How does a protein get a grip on a surface where flexible, positively charged lysines lie among greasy and aromatic side chains? Covering a lysine means replacing the water around it, while its nonpolar neighbors call for a close fit. That is the problem posed by a site, made mostly of beta strands, on a putative SPP1-family phage head-tail adaptor from Sporomusaceae.

The target sequence: MSVAAKNKKIILQEPIKVEDDKGGRAVTGYNSYTVWAEFWKPKVVTADSTGTMLSELTRNIIIWRRSDIRKGWRVLYGSKIFSVEHVYDWEKNETMLVCKEVVR

The starting binder, a nanobody: QVQLAETGGGLVQPGGARTLSCAASESISSDDLMGWYRQAPGKPRELVAEIYRGDIKIYGDSLKGRFTISRDNAANTVNLQMNNLAPEDTALYYCNANKYGDWDDDTYWGQGTQVTVSS

Folding the sequences together gives this model.
Amino acid sequence: MSVAAKNKKIILQEPIKVEDDKGGRAVTGYNSYTVWAEFWKPKVVTADSTGTMLSELTRNIIIWRRSDIRKGWRVLYGSKIFSVEHVYDWEKNETMLVCKEVVR
Amino acid sequence: QVQLAETGGGLVQPGGARTLSCAASESISSDDLMGWYRQAPGKPRELVAEIYRGDIKIYGDSLKGRFTISRDNAANTVNLQMNNLAPEDTALYYCNANKYGDWDDDTYWGQGTQVTVSS
């Protein structure tokens, strides 16, 4: 069932950016939204031009279509935090988030 | 298994206030999501409020700032303060918990408590 595929409850976090007194923009907080999501199997991204293995955990997260998510948003899932790196239209009514887990 | 028990429902006059409380039978981590949903007859269940880590609060679009969620991790409870109640707030209110595992979530629902705002 297509409903069963989106069985993970996540929190999307939109950064709130405010101009500081030097004309820059700073993140002062987040707007938070609960949505249902499907997580694809993790991928390890390796960059190796010197023989050094670089292990980077990435995650594809599928949600119902929305047009407001951009690079820099976060996804919360239990104790895990992901940063949104890329956003794509996916299928007829879905959005794919390509995310990197924030390891702390 | 976690059991959720709602209290605080009943009849309320328009403009009135009420606090719903939900007690969990087992400890729920601060990293787990807890909250309230409601369902009026003939309508889909909708989000009322959720709380995550005690400081991330998410409210449904239609609440107009009248509801406040809070969580007491020591007492294993989540509370919903409802103010300025109106007939459209009449619904069965459900407590919900989403317990996050390592990619293996468990979702728990209470049986619901009826809030009726009489004309």

All structures and binding effects described here are computed, and none is measured. Residues are numbered sequentially along each chain, without an antibody numbering scheme. Each step makes one change to the parent sequence, meaning the best design so far, and is judged against it.

What does D105N do in the binder's CDR3 loop? It is predicted to be tolerated, and the parent sequence stays. Asp105 hydrogen-bonds to target Tyr77 and rests against it, whereas the neutral asparagine lies against target Lys8. Binder Asp104 gains a backbone hydrogen bond to Tyr77, which may compensate, although binder Asn96 and Trp103 each lose a hydrogen bond.

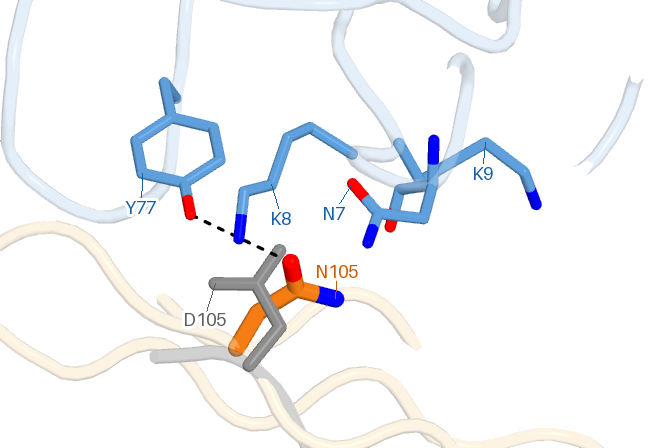
D105N, with the old side chain in gray, the new one in orange, and target Asn7, Lys8, Lys9 and Tyr77 in blue. Here and below, any dashes link polar atoms that lie close in one sampled model; only those that persist from model to model count as bonds in the text.

How does R53I fare in CDR2? Predicted affinity is far lower. Arg53 has no steady contact with the target, yet with isoleucine there the binder cannot be placed reliably. The contacts do not explain this result.

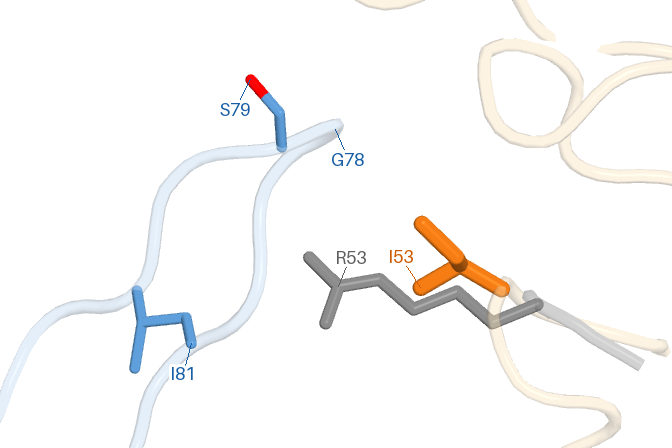
R53I laid onto the parent's pose, near target Gly78, Ser79 and Ile81.

What happens with N96G, at the base of CDR3? It is predicted to be severely damaging. Asn96 hydrogen-bonds to target Lys9, and the glycine variant has no dependable binding pose. Removing the side chain may deprive the lysine of a partner and loosen the loop.

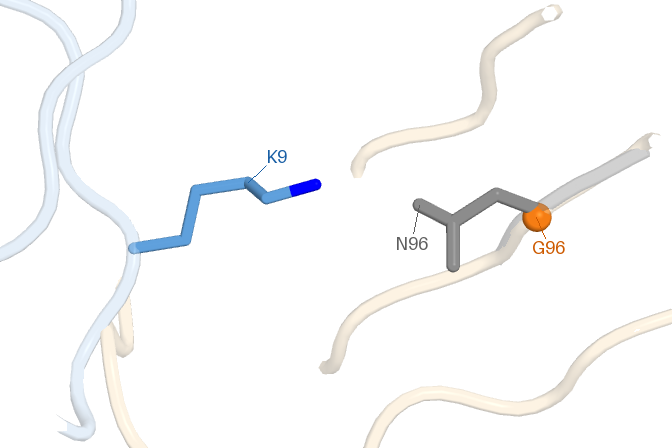
N96G laid onto the parent's pose, beside target Lys9.

And L33W, in CDR1? This variant is predicted to bind much more weakly. Leu33 lies against target Lys9, whose hydrocarbon stem suits an aliphatic neighbor. Tryptophan leaves the binder's position uncertain, plausibly because its double ring needs too much room.

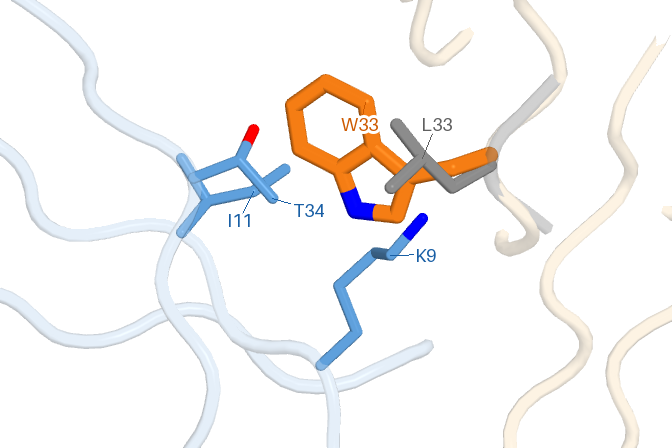
L33W overlaid on the parent's pose, with target Lys9, Ile11 and Thr34.

Back in CDR3, what about N96S? It underperforms badly in silico, with no clear docking arrangement. Serine can form hydrogen bonds, but may be too short to reach target Lys9. Together with the glycine result, this suggests that asparagine's length and geometry matter.

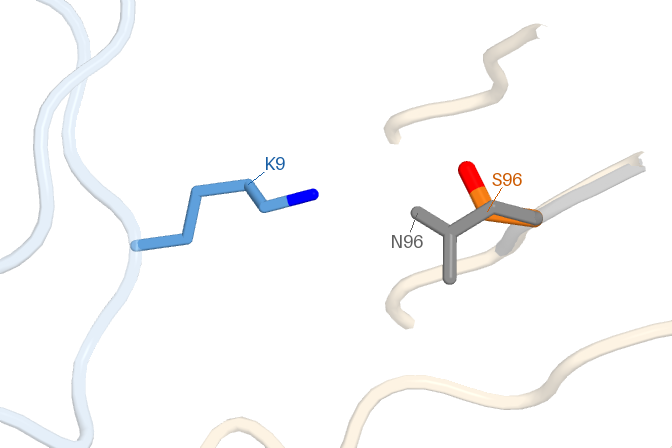
N96S overlaid on the parent's pose, beside target Lys9.

What does a negative charge in CDR1, L33E, do? Predicted affinity falls sharply. Glutamate could in principle pair with target Lys9, which the leucine touches, but no convincing complex emerges. With tryptophan also disfavored, this position seems to prefer a nonpolar side chain of moderate size.

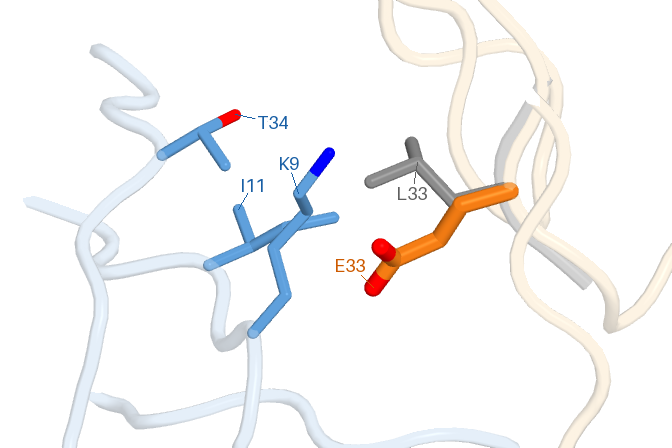
L33E placed on the parent's pose, with target Lys9, Ile11 and Thr34.

How does CDR3 respond to Y100R? The variant is predicted to bind more weakly. Tyr100 hydrogen-bonds to the backbone of target Lys9 and nestles against Lys9, Tyr77 and Gly78. With arginine the pose is uncertain, perhaps because a flexible cation is a poor substitute for a flat ring beside a lysine.

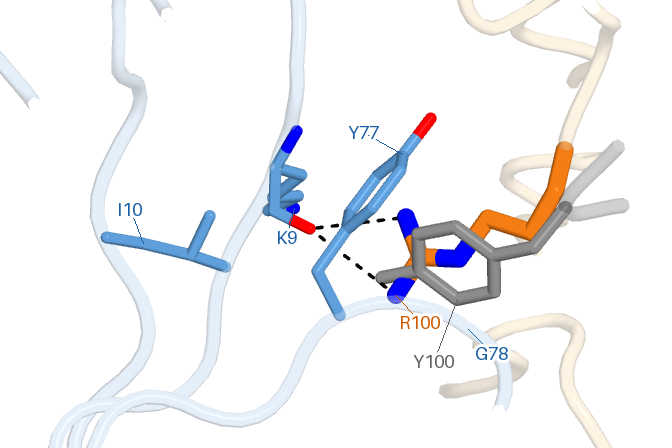
Y100R with target Lys9, Ile10, Tyr77 and Gly78.

What comes of D105W in the same loop? It is predicted to be highly damaging. The aspartate that bonds to target Tyr77 is gone, and the binder has no well-defined placement. Since asparagine is tolerated here, tryptophan's bulk is a likelier cause than the loss of charge.

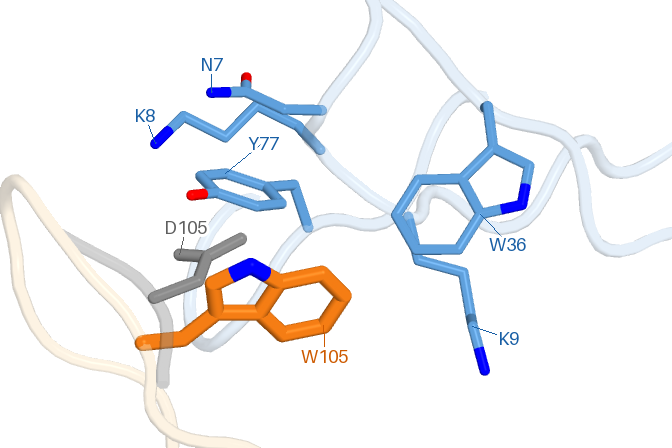
D105W with target Asn7, Lys8, Lys9, Trp36 and Tyr77.

What if E50K reverses a charge in CDR2? Predicted affinity is much lower. Glu50 forms a salt bridge with target Lys9 and a hydrogen bond with target Thr34. The variant yields no trustworthy pose, as might be expected when one lysine is set against another.

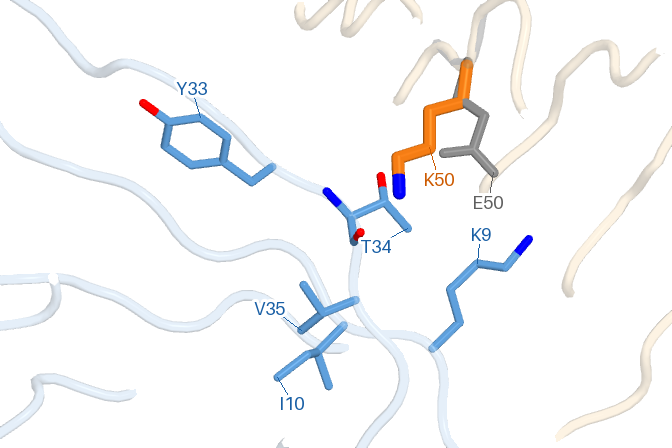
E50K laid onto the parent's pose, with target residues including Lys9 and Thr34.

Does D106Y, in CDR3, make a difference? It is predicted to be advantageous and enters the parent sequence. Neither aspartate nor tyrosine steadily touches the target here, and the only shift is that binder Trp103 loses contact with target Phe82. The contacts leave the gain unexplained, though an effect on loop shape is possible.

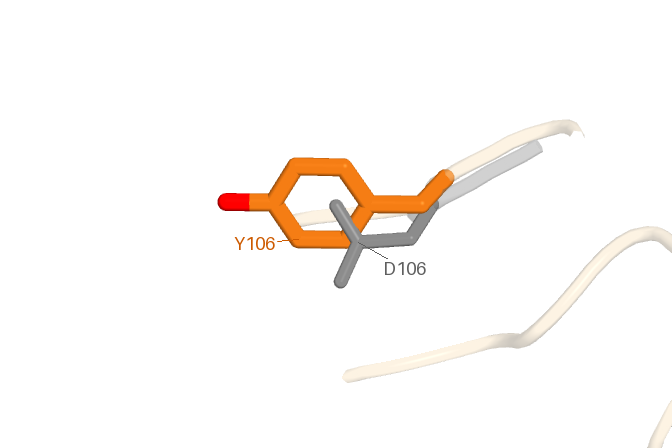
D106Y, with no target residue close enough to be drawn.

With Tyr106 in place, how does E50N do in CDR2? It is predicted to bind far more weakly, and its pose is unresolved. Asparagine can still offer hydrogen bonds but cannot replace glutamate's salt bridge to target Lys9, which points to a need for negative charge.

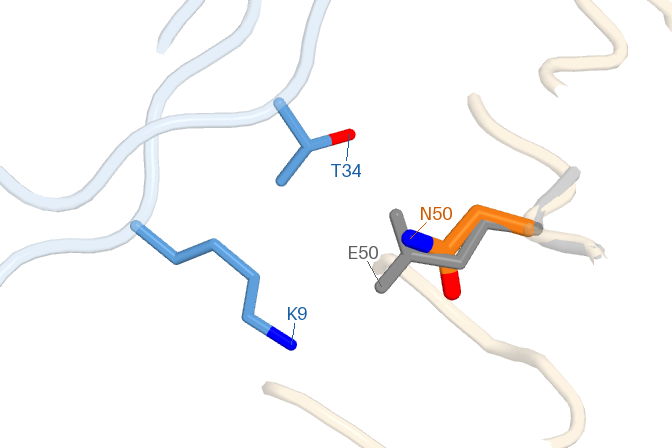
E50N overlaid on the parent's pose, with target Lys9 and Thr34.

What about I58Y, farther along CDR2? It strongly underperforms in silico. Ile58 sits against target Ile11, Ser32 and Tyr33, while the tyrosine variant cannot be positioned with confidence. A long ring with a polar tip may fit this patch less well than a compact, branched side chain.

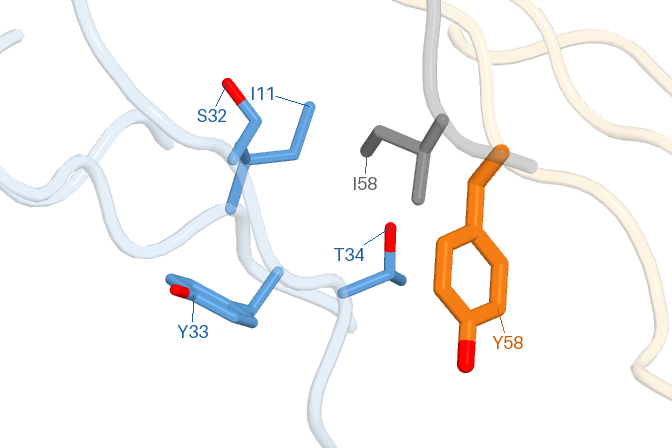
I58Y with target Ile11, Ser32, Tyr33 and Thr34.

What happens when E50D shortens the CDR2 acid? The variant is predicted to bind more tightly and becomes the parent sequence. Asp50 keeps the salt bridge to target Lys9 and the hydrogen bond to Thr34. Binder Leu33 now also reaches target Ile11 and Thr34, and framework Tyr37 gains a hydrogen bond to target Trp36. In exchange, binder Tyr100 stops leaning on Lys9, and binder Trp103 loses its backbone bond to target Lys8. Given the lysine and asparagine results, the charge appears necessary, and a shorter acid may let its neighbors settle closer.

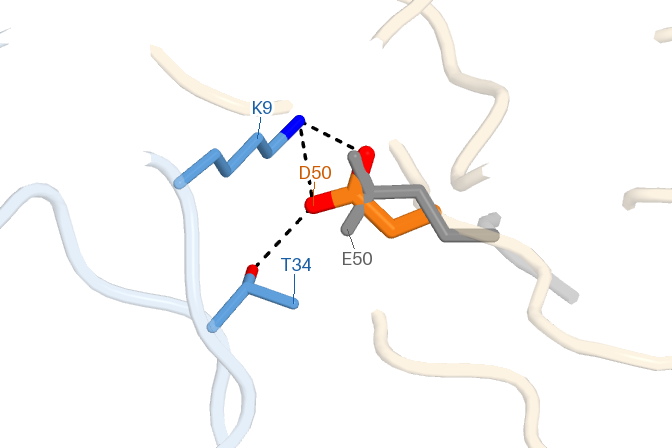
E50D with target Lys9 and Thr34.

How does CDR2 take I58G? Predicted affinity drops steeply, and no reliable pose remains. By now Ile58 touches target Thr34 as well as Ile11, Ser32 and Tyr33, and glycine has no side chain to cover them. As tyrosine also fares poorly, the patch seems to need filling with a particular shape.

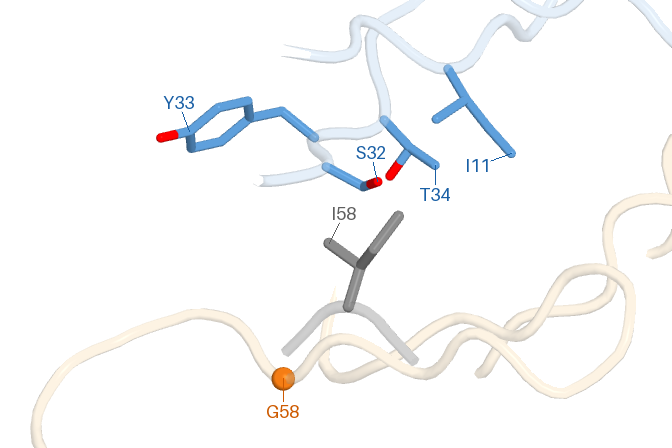
I58G placed on the parent's pose, with target Ile11, Ser32, Tyr33 and Thr34.

What does W103D do in the middle of CDR3? It is predicted to be tolerated, though it is not carried forward. Trp103 spreads across target Phe39, Arg59, Tyr77, Lys80 and, once again, Phe82. Aspartate holds none of these contacts, and the salt bridge from binder Asp102 to target Lys80 also disappears. Why this costs so little is unclear, but a broad contact is evidently not always an essential one.

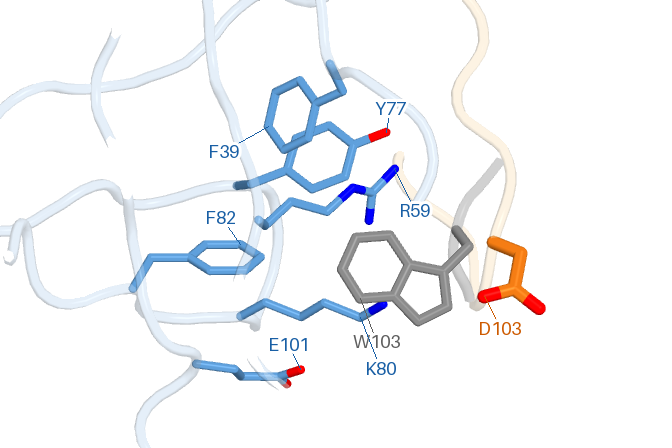
W103D with target Phe39, Arg59, Tyr77, Lys80, Phe82 and Glu101.

And I56V, which trims one carbon from CDR2? It is predicted to be very damaging. Ile56 only grazes target Gln13, Ser32 and Leu76, yet valine leaves the binding pose in doubt. Such light contacts do not account for so large an effect.

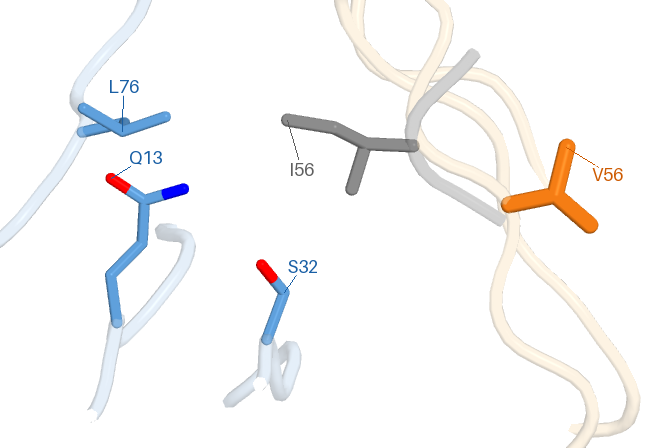
I56V laid onto the parent's pose, with target Gln13, Ser32 and Leu76.

What follows from D31V in CDR1? The variant is predicted to bind much more weakly. Asp31 rests on Ser79 in a target loop, whereas valine makes no lasting contact, and binder Leu33 loses touch with target Ile11 and Thr34. The small polar residue may help hold CDR1 in position.

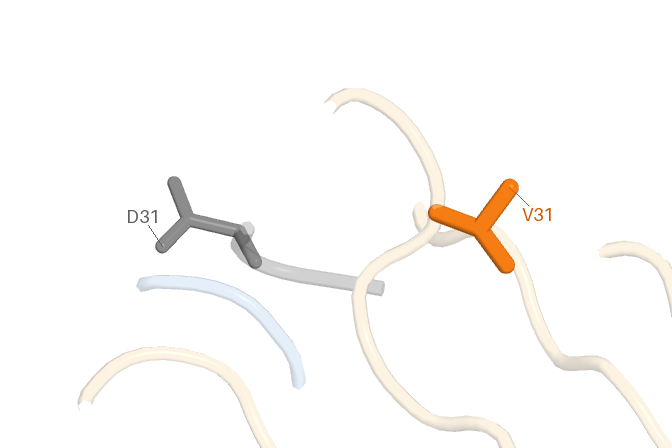
D31V with the old binder laid onto the new pose and no target residue near enough to draw.

How does T107L fare near the end of CDR3? Predicted affinity is about the same, so threonine stays. Both side chains lie against target Trp36. Binder Tyr100 and Trp103 regain their contacts with target Lys9 and Lys8 respectively, while binder Leu33 and Tyr37 give up those gained with E50D. These shifts may roughly cancel.

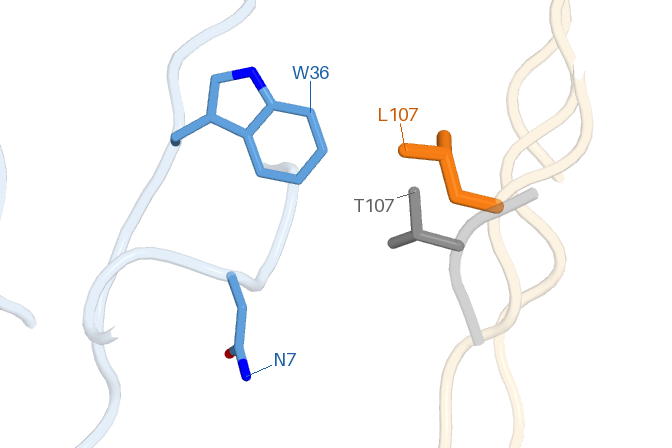
T107L with target Asn7 and Trp36.

What does moving a side-chain branch with L33I do in CDR1? The variant outperforms the parent sequence in silico, and the change is kept. Leucine touches target Lys9, Ile11 and Thr34, while isoleucine touches only the first two, so added contact cannot be the reason. Unlike tryptophan or glutamate, isoleucine preserves both size and greasiness, and branching nearer the backbone may steady the fit.

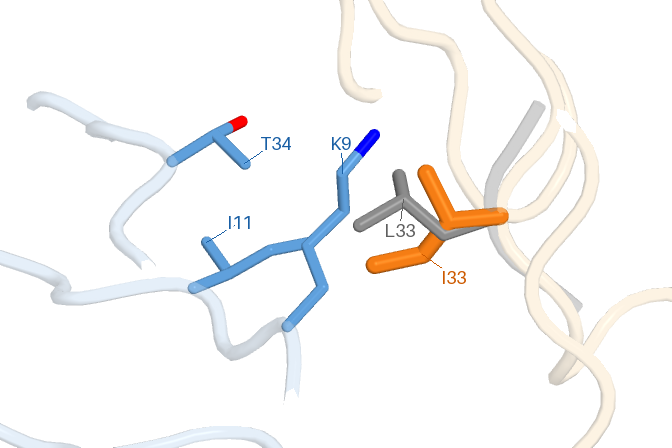
L33I with target Lys9, Ile11 and Thr34.

The best design overall combines D106Y, E50D and L33I. It far outperforms the starting nanobody in silico, although its interface is predicted with only moderate confidence.

The final sequence: QVQLAETGGGLVQPGGARTLSCAASESISSDDIMGWYRQAPGKPRELVADIYRGDIKIYGDSLKGRFTISRDNAANTVNLQMNNLAPEDTALYYCNANKYGDWDDYTYWGQGTQVTVSS

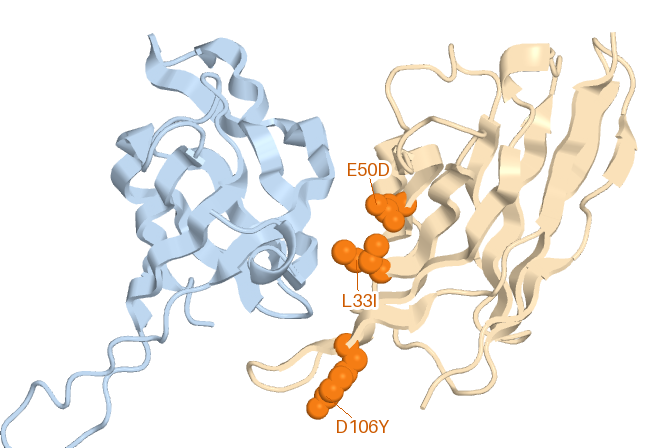
The final complex, with the target in pale blue, the binder in pale orange, and the changed side chains Ile33, Asp50 and Tyr106 as orange spheres.

Above all, the predictions favor a binder that surrounds target Lys9. That means an acid at binder position 50, preferably aspartate, hydrogen bonds from Asn96 and the unvaried Tyr37, and Tyr100 bonding to the lysine's backbone. Beside this polar cluster, they favor medium-sized aliphatic side chains over target Ile11, with isoleucine the best of those tried at binder positions 33 and 58. They also favor the binder's Asp31, Arg53, Ile56 and Tyr106, for reasons the contacts reveal only partly or not at all.

Binder positions 103 and 107 look more forgiving, and 105 accepts asparagine. For predicted affinity, the things to avoid are a neutral or positive residue at 50, arginine at 100, an acid at 33, large aromatic rings at 33, 58 or 105, and shorter side chains at 56, 58 or 96.